# Designing a nanobody against a DUF4258 protein

The target is a small DUF4258 domain-containing protein. Its binding site combines a largely hydrophobic patch on neighbouring helices, an exposed strand edge and several acidic side chains.

Target sequence: MLEEIKSAVLNGRINITDHADEELAYDGILDEDLFHSVLYGEIIEEYPDDKPFPSCLVYGIDQKGRHIHSVWAYSDEHKIAIVITGYIPDPNRWIDHRRRIKC

Starting nanobody (VHH): QVQLVESGGGLVQAGGSLRLSCAASGFTSRTWAMAWFRRAPGKEREFVAAILWRSGATFYTDSVKGRFTISRDHAKNTVSLQMNSLRPEDTAVYYCAARAIDRTTKRSIVYWGQGTRVTVSA

Predicted structure:
């Protein structure tokens, strides 16, 4: 999935949901920042039961050195990557930006 | 409206070099990258190189790595593609592209130039 998402980004086949656009704006993440983080990113969680498409959580670092989480789906039929949400991970909820903190 | 005008194409022998240029105007705040694509006869348009507009980070398709260099000039609003060690398989119409996100639909918009022909003879 990640390689298809990266290819879609480079080819300009991206759809940002209204929710993702609001979340990214709240954390001051520009389009370029998000896309940089994904192009050098890695999948840290998968959500195979997400609708209408399976999705994944990508961790990456933007050009400013910020740690960014983004949730992406991929439509194989249309070859389009969809940004479901994006944010700066809370260090109180994540270990090394990659693993959820358990109780 | 984003407008893109390519220049610099031509005929060159294998092993030679060309530098393509693309003059851009009308960028929005959601324009995030410039890119070069190419279309060889009988084939689909393929990605060649991209540069993130603010940061300058670059990306290349594998077949051109080490031979092509994309760069940008903010002052002139231009993007360039330096093509070295050209091969006959690099023969194509090269297109400048701008990548943006539409503020209303939140979908990708790709703005295309008219293309410039590069022919590499054996």
């Amino acid at each position: 999935m990640l390689e298809e998402i990266k290819s879609a980004v480079l080819n300009g086949r991206i759809n940002i949901t209204d929710h993702a656009d609001e979340e990214l704006a709240y954390d001051g993440i520009l389009d370029e920042d998000l896309f940089h983080s994904v192009l050098y990113g890695e999948i840290i969680e998968e959500y195979p039961d997400d609708k209408p498409f399976p999705s994944c959580l990508v961790y990456g670092i933007d050009q400013k050195g910020r740690h960014i989480h983004s949730v992406w789906a991929y439509s194989d039929e249309h070859k389009i990557a969809i940004v479901i949400t994006g944010y700066i991970p809370d260090p109180n909820r994540w270990i090394d930006h990659r693993r959820r903190i358990k109780c | 409206q984003v407008q893109l005008v390519e220049s610099g194409g031509g005929l060159v022998q294998a092993g030679g070099s060309l530098r393509l240029s693309c003059a851009a105007s009308g960028f929005t705040s959601r324009t995030w990258a410039m890119a070069w694509f190419r279309r060889a006869p009988g084939k689909e348009r393929e990605f060649v190189a991209a540069i993130l507009w603010r940061s300058g980070a670059t990306f290349y398709t594998d077949s051109v790595k080490g031979r092509f260099t994309i760069s940008r000039d903010h002052a002139k609003n231009t993007v360039s593609l330096q093509m070295n060690s050209l091969r006959p398989e690099d023969t194509a119409v090269y297109y400048c592209a701008a990548r943006a996100i539409d503020r209303t639909t939140k979908r990708s918009i790709v703005y295309w130039g008219q293309g410039t022909r590069v022919t590499v003879s054996a």

All structures and binding changes described here are computational predictions, not experimental observations. Numbering is sequential along each chain, not by an antibody scheme, and residues belong to the binder unless marked as the target's. Each candidate is made from the running best, initially the starting nanobody, and compared with it.

## CDR2 and its neighbouring loops

The first candidate is Ala57Gln, in CDR2, where alanine only grazes target His36. It is predicted to destabilize the complex greatly. No reliable binding arrangement emerges, perhaps because there is little room for a longer side chain.

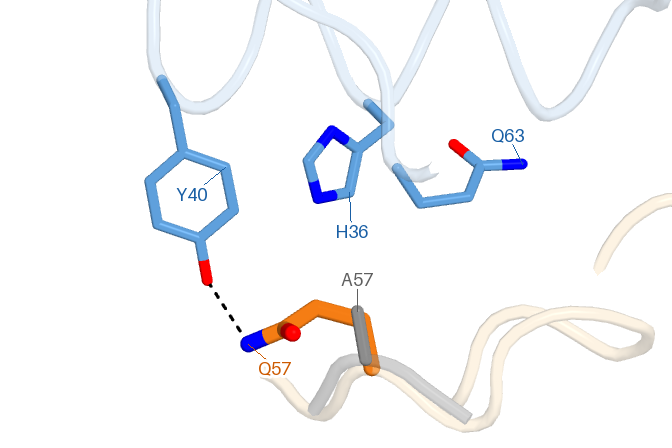
Ala57Gln is shown with the old side chain gray, the new one orange, and target His36, Tyr40 and Gln63 blue. Only one of the repeated predictions is pictured each time, with dashes for its possible hydrogen bonds; the text goes by what most predictions agree on, which may be fewer bonds.

Next comes Arg30Lys + Ser55Arg. In CDR1, Arg30 forms salt bridges with target Asp21 and Asp31; in CDR2, Ser55 hydrogen-bonds to target Glu32 and rests against target Gln63. The pair is predicted to destabilize the complex. The binder's placement becomes uncertain, and neither substitution can be blamed alone.

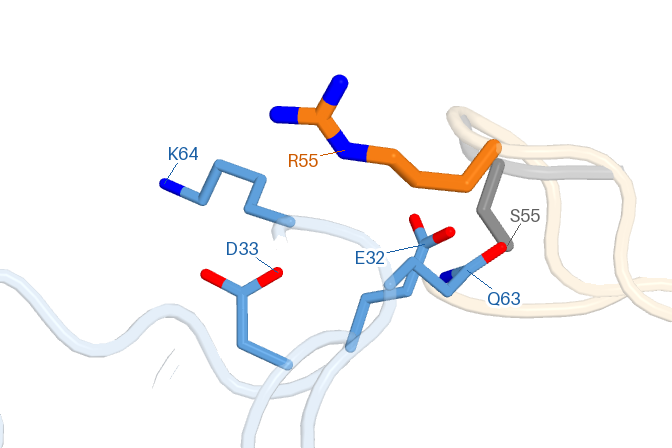
Ser55Arg is shown with target Glu32, Asp33, Gln63 and Lys64.

Ser55Gly + Arg107Lys changes that same serine and a CDR3 arginine that brushes target Ile14 and Asn15. This candidate is predicted to stabilize the complex and becomes the running best. Gly55 keeps only the backbone hydrogen bond to target Glu32, while Lys107 settles against target Asn15. An easier turn in CDR2 or a closer fit along the strand could each explain the gain.

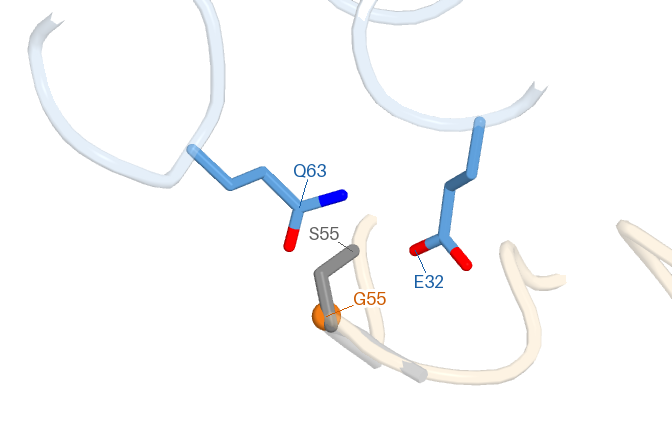
Ser55Gly is shown with target Glu32 and Gln63.

## CDR3 at the target's loop and strand

Arg99Leu replaces a CDR3 arginine that hydrogen-bonds to the backbone of target Leu10 and lies against target Asn11. It is predicted to stabilize the complex greatly and is carried forward. Leu99 itself only skims target Val9 and Leu10. However, framework residues Phe37 and Phe47 now meet target Asn11 and Leu10, respectively, and Ser108 meets target Gly12, while Arg30 loses some packing against target Asp31. A smaller, uncharged side chain probably lets the surrounding surfaces close together.

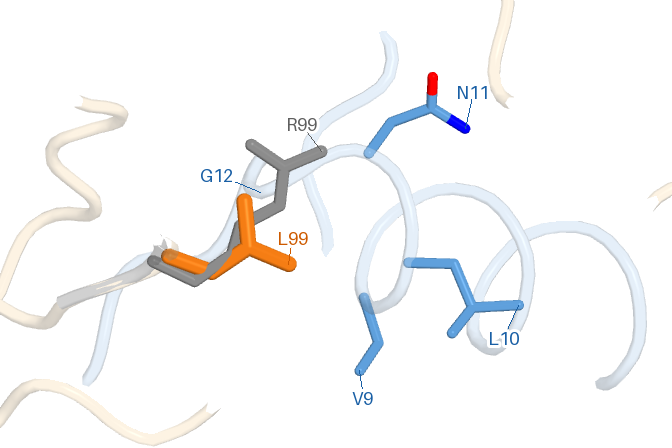
Arg99Leu is shown with target Val9, Leu10, Asn11 and Gly12.

Further along CDR3, Ser108 hydrogen-bonds to the backbone of target Gly12 and Ile14, and its own backbone pairs with the latter. Ser108Thr is predicted to destabilize the complex severely. The binder docks differently, leaving Thr108 faintly touching target Asp50 and Ile84. Threonine keeps the hydroxyl, but its extra methyl may not fit so close to the strand.

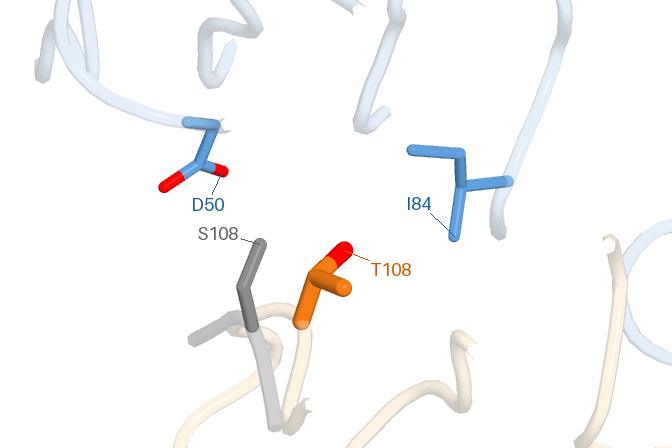
Ser108Thr is shown with target Asp50 and Ile84, the old binder overlaid on the candidate's pose.

## CDR1 and CDR2 against the helices

Ala57Trp replaces the alanine lightly touching target His36 and Tyr40. The prediction is a large destabilization. The binder adopts another pose, with Trp57 against target His78 and Ile80. Since polar glutamine and aromatic tryptophan both fare badly here, size is the likely problem.

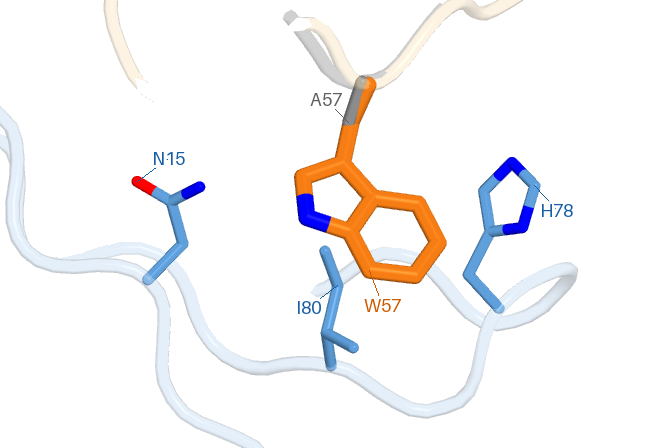
Ala57Trp is shown with target Asn15, His78 and Ile80, the old binder overlaid on the candidate's pose.

Gly55Lys adds a long, positive side chain where glycine's backbone bonds to target Glu32. It is predicted to destabilize the complex greatly, and no dependable pose is found. Despite the acidic neighbourhood, this turn seems to prefer a small residue, which also fits the earlier candidate containing Arg55.

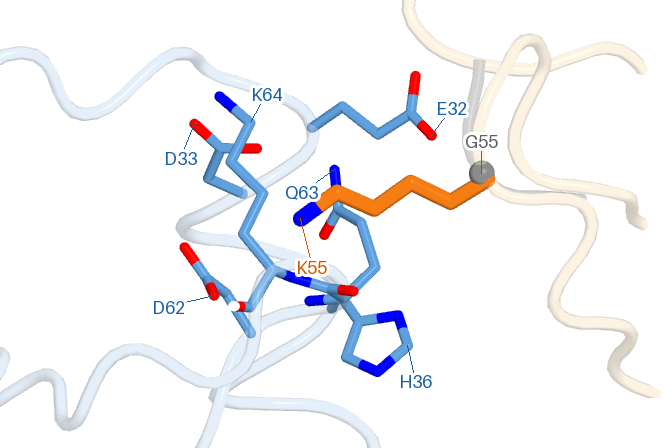
Gly55Lys is overlaid on the earlier design's pose, near target Glu32, Asp33, His36 and Gln63.

Arg30Asn puts a short amide in place of the arginine that pairs with target Asp21 and Asp31. The complex is predicted to be far less stable. In the altered pose, Asn30 merely grazes target His19. Asparagine presumably lacks both the reach and the charge to hold the aspartates.

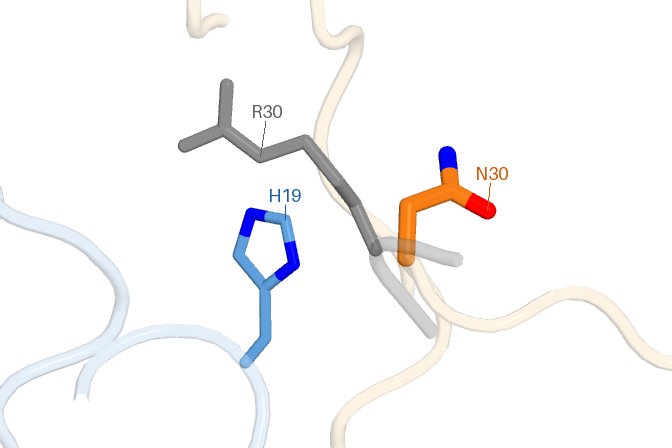
Arg30Asn is shown with target His19, the old binder overlaid on the candidate's pose.

In CDR2, Phe59 nestles among target Leu10, Leu39 and Tyr40. Phe59Trp is predicted to destabilize the complex sharply. The binder cannot be placed with confidence, suggesting that this hydrophobic patch suits a phenyl ring but not the larger indole.

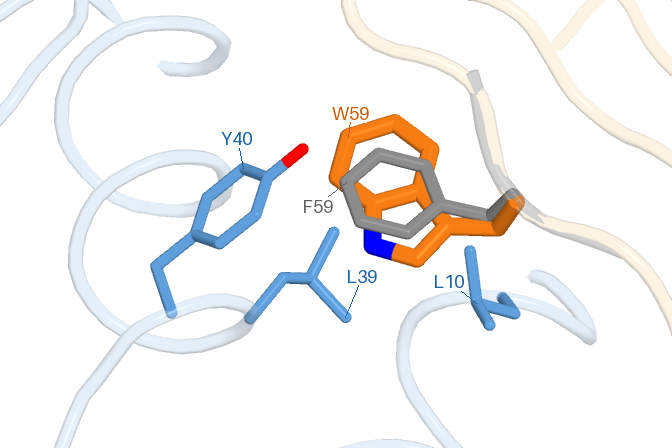
Phe59Trp is overlaid on the earlier design's pose, near target Leu10, Leu39 and Tyr40.

Arg30Ser exchanges the partner of target Asp21 and Asp31 for a small hydroxyl side chain. This too is predicted to destabilize the complex greatly. The pose changes, with Ser30 just reaching target His19. Both neutral replacements lose the salt bridges, which probably help orient the binder.

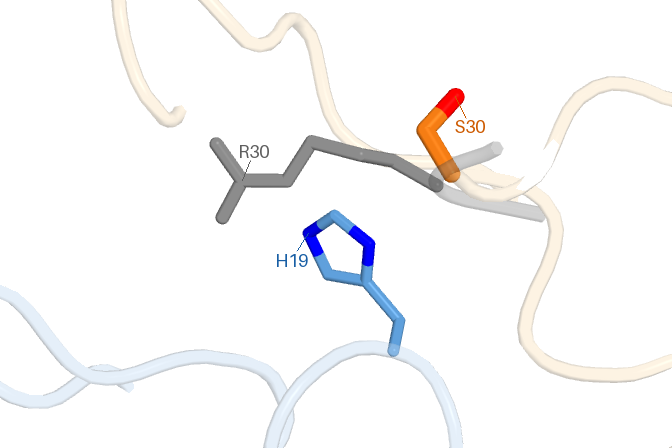
Arg30Ser is shown with target His19, the old binder overlaid on the candidate's pose.

Leu52Ile moves the branch point of a CDR2 side chain lying against target Glu32 and His36. It is predicted to destabilize the complex. Ile52 keeps the same partners, and Arg54 even gains a salt bridge to target Glu32, so the contacts do not explain the loss.

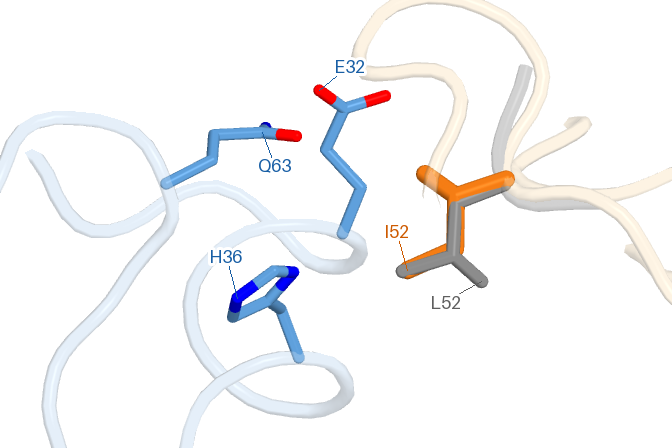
Leu52Ile is shown with target Glu32, His36 and Gln63.

Leu52Phe offers an aromatic ring to the leucine's partners, target Glu32 and His36. Predicted stability is about the same, and leucine stays. The ring also reaches target Phe35 and Leu39, and Lys106 gains a salt bridge to target Asp18, but Trp32 loses contact with target Glu32. These changes may offset one another.

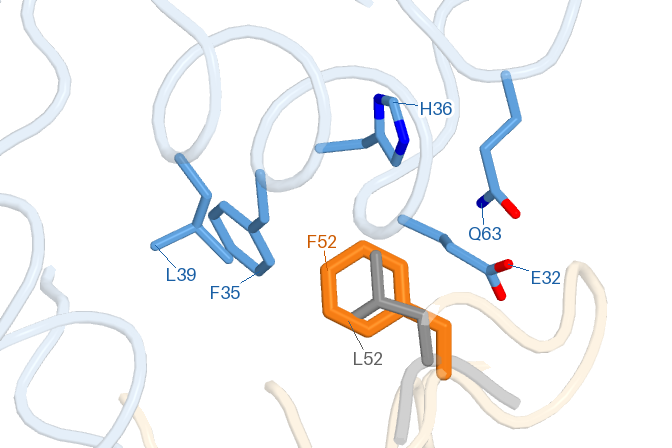
Leu52Phe is shown with target Glu32, Phe35, His36 and Leu39.

## The strand edge and the adjoining helical face

Lys107His alters the CDR3 residue resting on target Asn15. It is predicted to leave stability essentially unchanged, so lysine is kept. Histidine makes the same contact, suggesting that a full positive charge is unnecessary here.

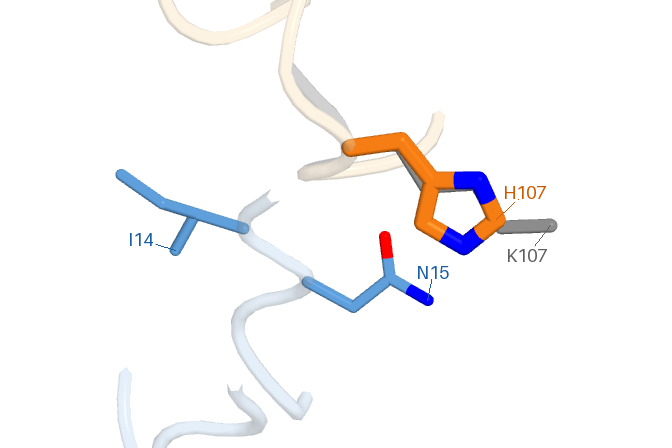
Lys107His is shown with target Ile14 and Asn15.

In CDR1, Trp32 sits against target Val9, Glu32 and Phe35. Trp32Tyr is predicted to stabilize the complex and joins the running best. Tyrosine retains the packing against target Glu32 and Phe35 and hydrogen-bonds to the backbone of target Val9. Nearby, Leu52 gains contact with target Leu39, Leu99 with target Leu10, and Ile101 with target Ile14. The slimmer ring probably lets its neighbours approach while its hydroxyl satisfies a backbone group.

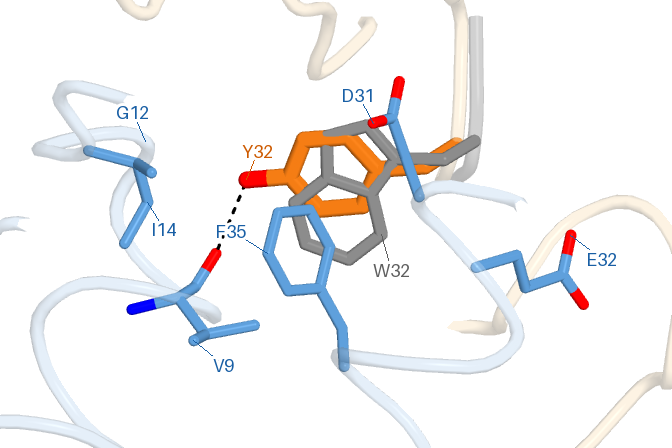
Trp32Tyr is shown with target Val9, Ile14, Glu32 and Phe35.

Leu52Phe returns with Tyr32 in place and the leucine now touching target Glu32, His36 and Leu39. It is predicted neither to stabilize nor to destabilize the complex appreciably, and is not retained. Phenylalanine adds contact with target Phe35, but leucine apparently covers this surface well enough.

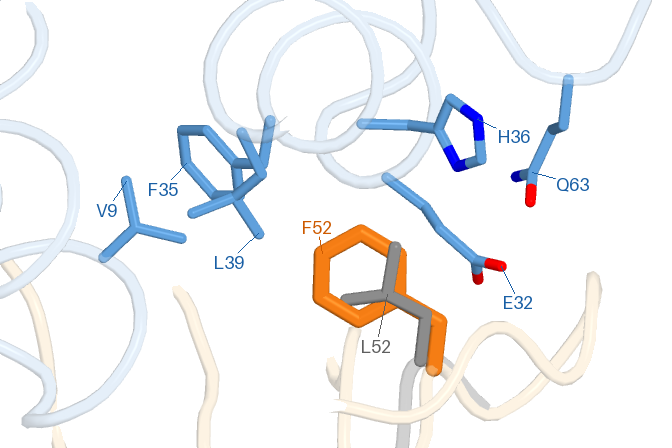
Leu52Phe is shown with target Val9, Glu32, Phe35, His36 and Leu39.

Ser108Gln lengthens the residue that now fits against target Gly12, Arg13 and Ile14 and hydrogen-bonds to their backbone. It is predicted to destabilize the complex greatly. In a different pose, Gln108 contacts target Asp50 and Lys51 and hydrogen-bonds to the latter's backbone. As with threonine, polarity seems insufficient when the side chain is larger than serine.

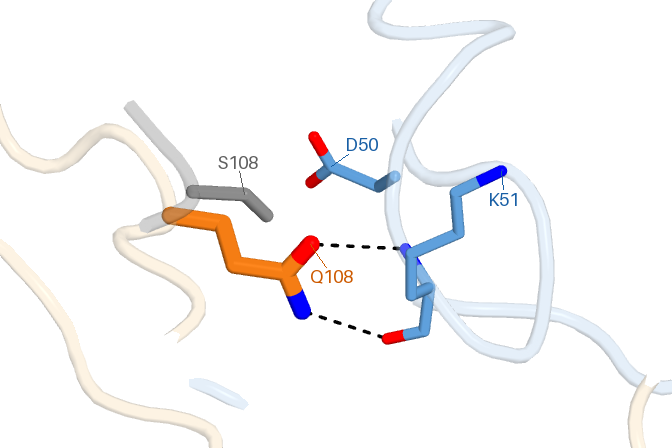
Ser108Gln is shown with target Asp50 and Lys51, the old binder overlaid on the candidate's pose.

Trp53His + Val110Thr changes a CDR2 tryptophan that skims target Glu32 and a CDR3 valine lying against target Gly12. Little change in stability is predicted, and the running best stands. His53 remains at the margin of target Glu32, Thr110 only brushes target Asn11 and Gly12, and Leu52 loses contact with target Leu39. Both substituted positions may be peripheral, although opposing effects could also cancel.

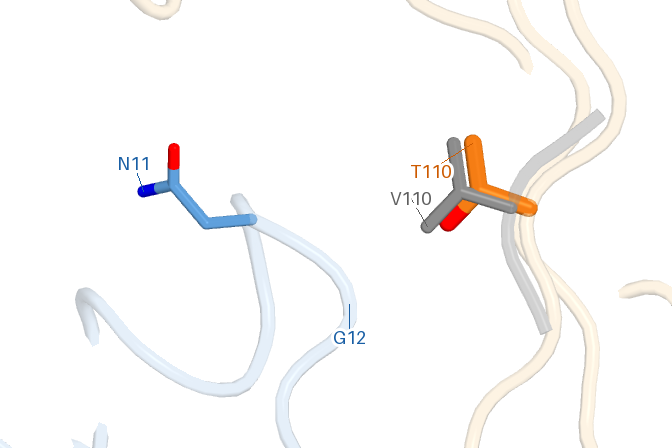
Val110Thr is shown with target Asn11 and Gly12.

## The interface as a whole

The best design overall carries Trp32Tyr + Ser55Gly + Arg99Leu + Arg107Lys. Its interface is modelled with confidence, and its complex is predicted to be far more stable than the starting one.

Final sequence: QVQLVESGGGLVQAGGSLRLSCAASGFTSRTYAMAWFRRAPGKEREFVAAILWRGGATFYTDSVKGRFTISRDHAKNTVSLQMNSLRPEDTAVYYCAALAIDRTTKKSIVYWGQGTRVTVSA

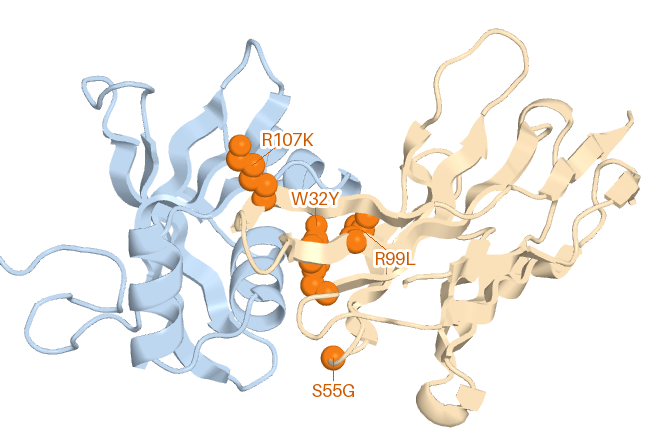
The whole final complex is shown with the target pale blue, the binder pale orange, and side chains that differ from the start as orange spheres.

The predictions favor a binder with arginine at position 30 to reach target Asp21 and Asp31, and a small serine at 108 to hydrogen-bond along the backbone of target Gly12 to Ile14. Lys106 continues the backbone pairing at target Ile16, and Ile101 covers adjacent hydrophobic residues, though neither is varied here.

Against the helices, they favor close fit over bulk: tyrosine at 32, phenylalanine at 59, leucine or phenylalanine at 52, and especially leucine in place of arginine at 99. Positions 55 and 57 do best small, although glycine's benefit at 55 cannot be separated from that of Lys107. Position 107 accepts lysine or histidine.

The changes to avoid, on these predictions, are short neutral residues at 30, isoleucine at 52, tryptophan at 59, and larger side chains at 55, 57 or 108.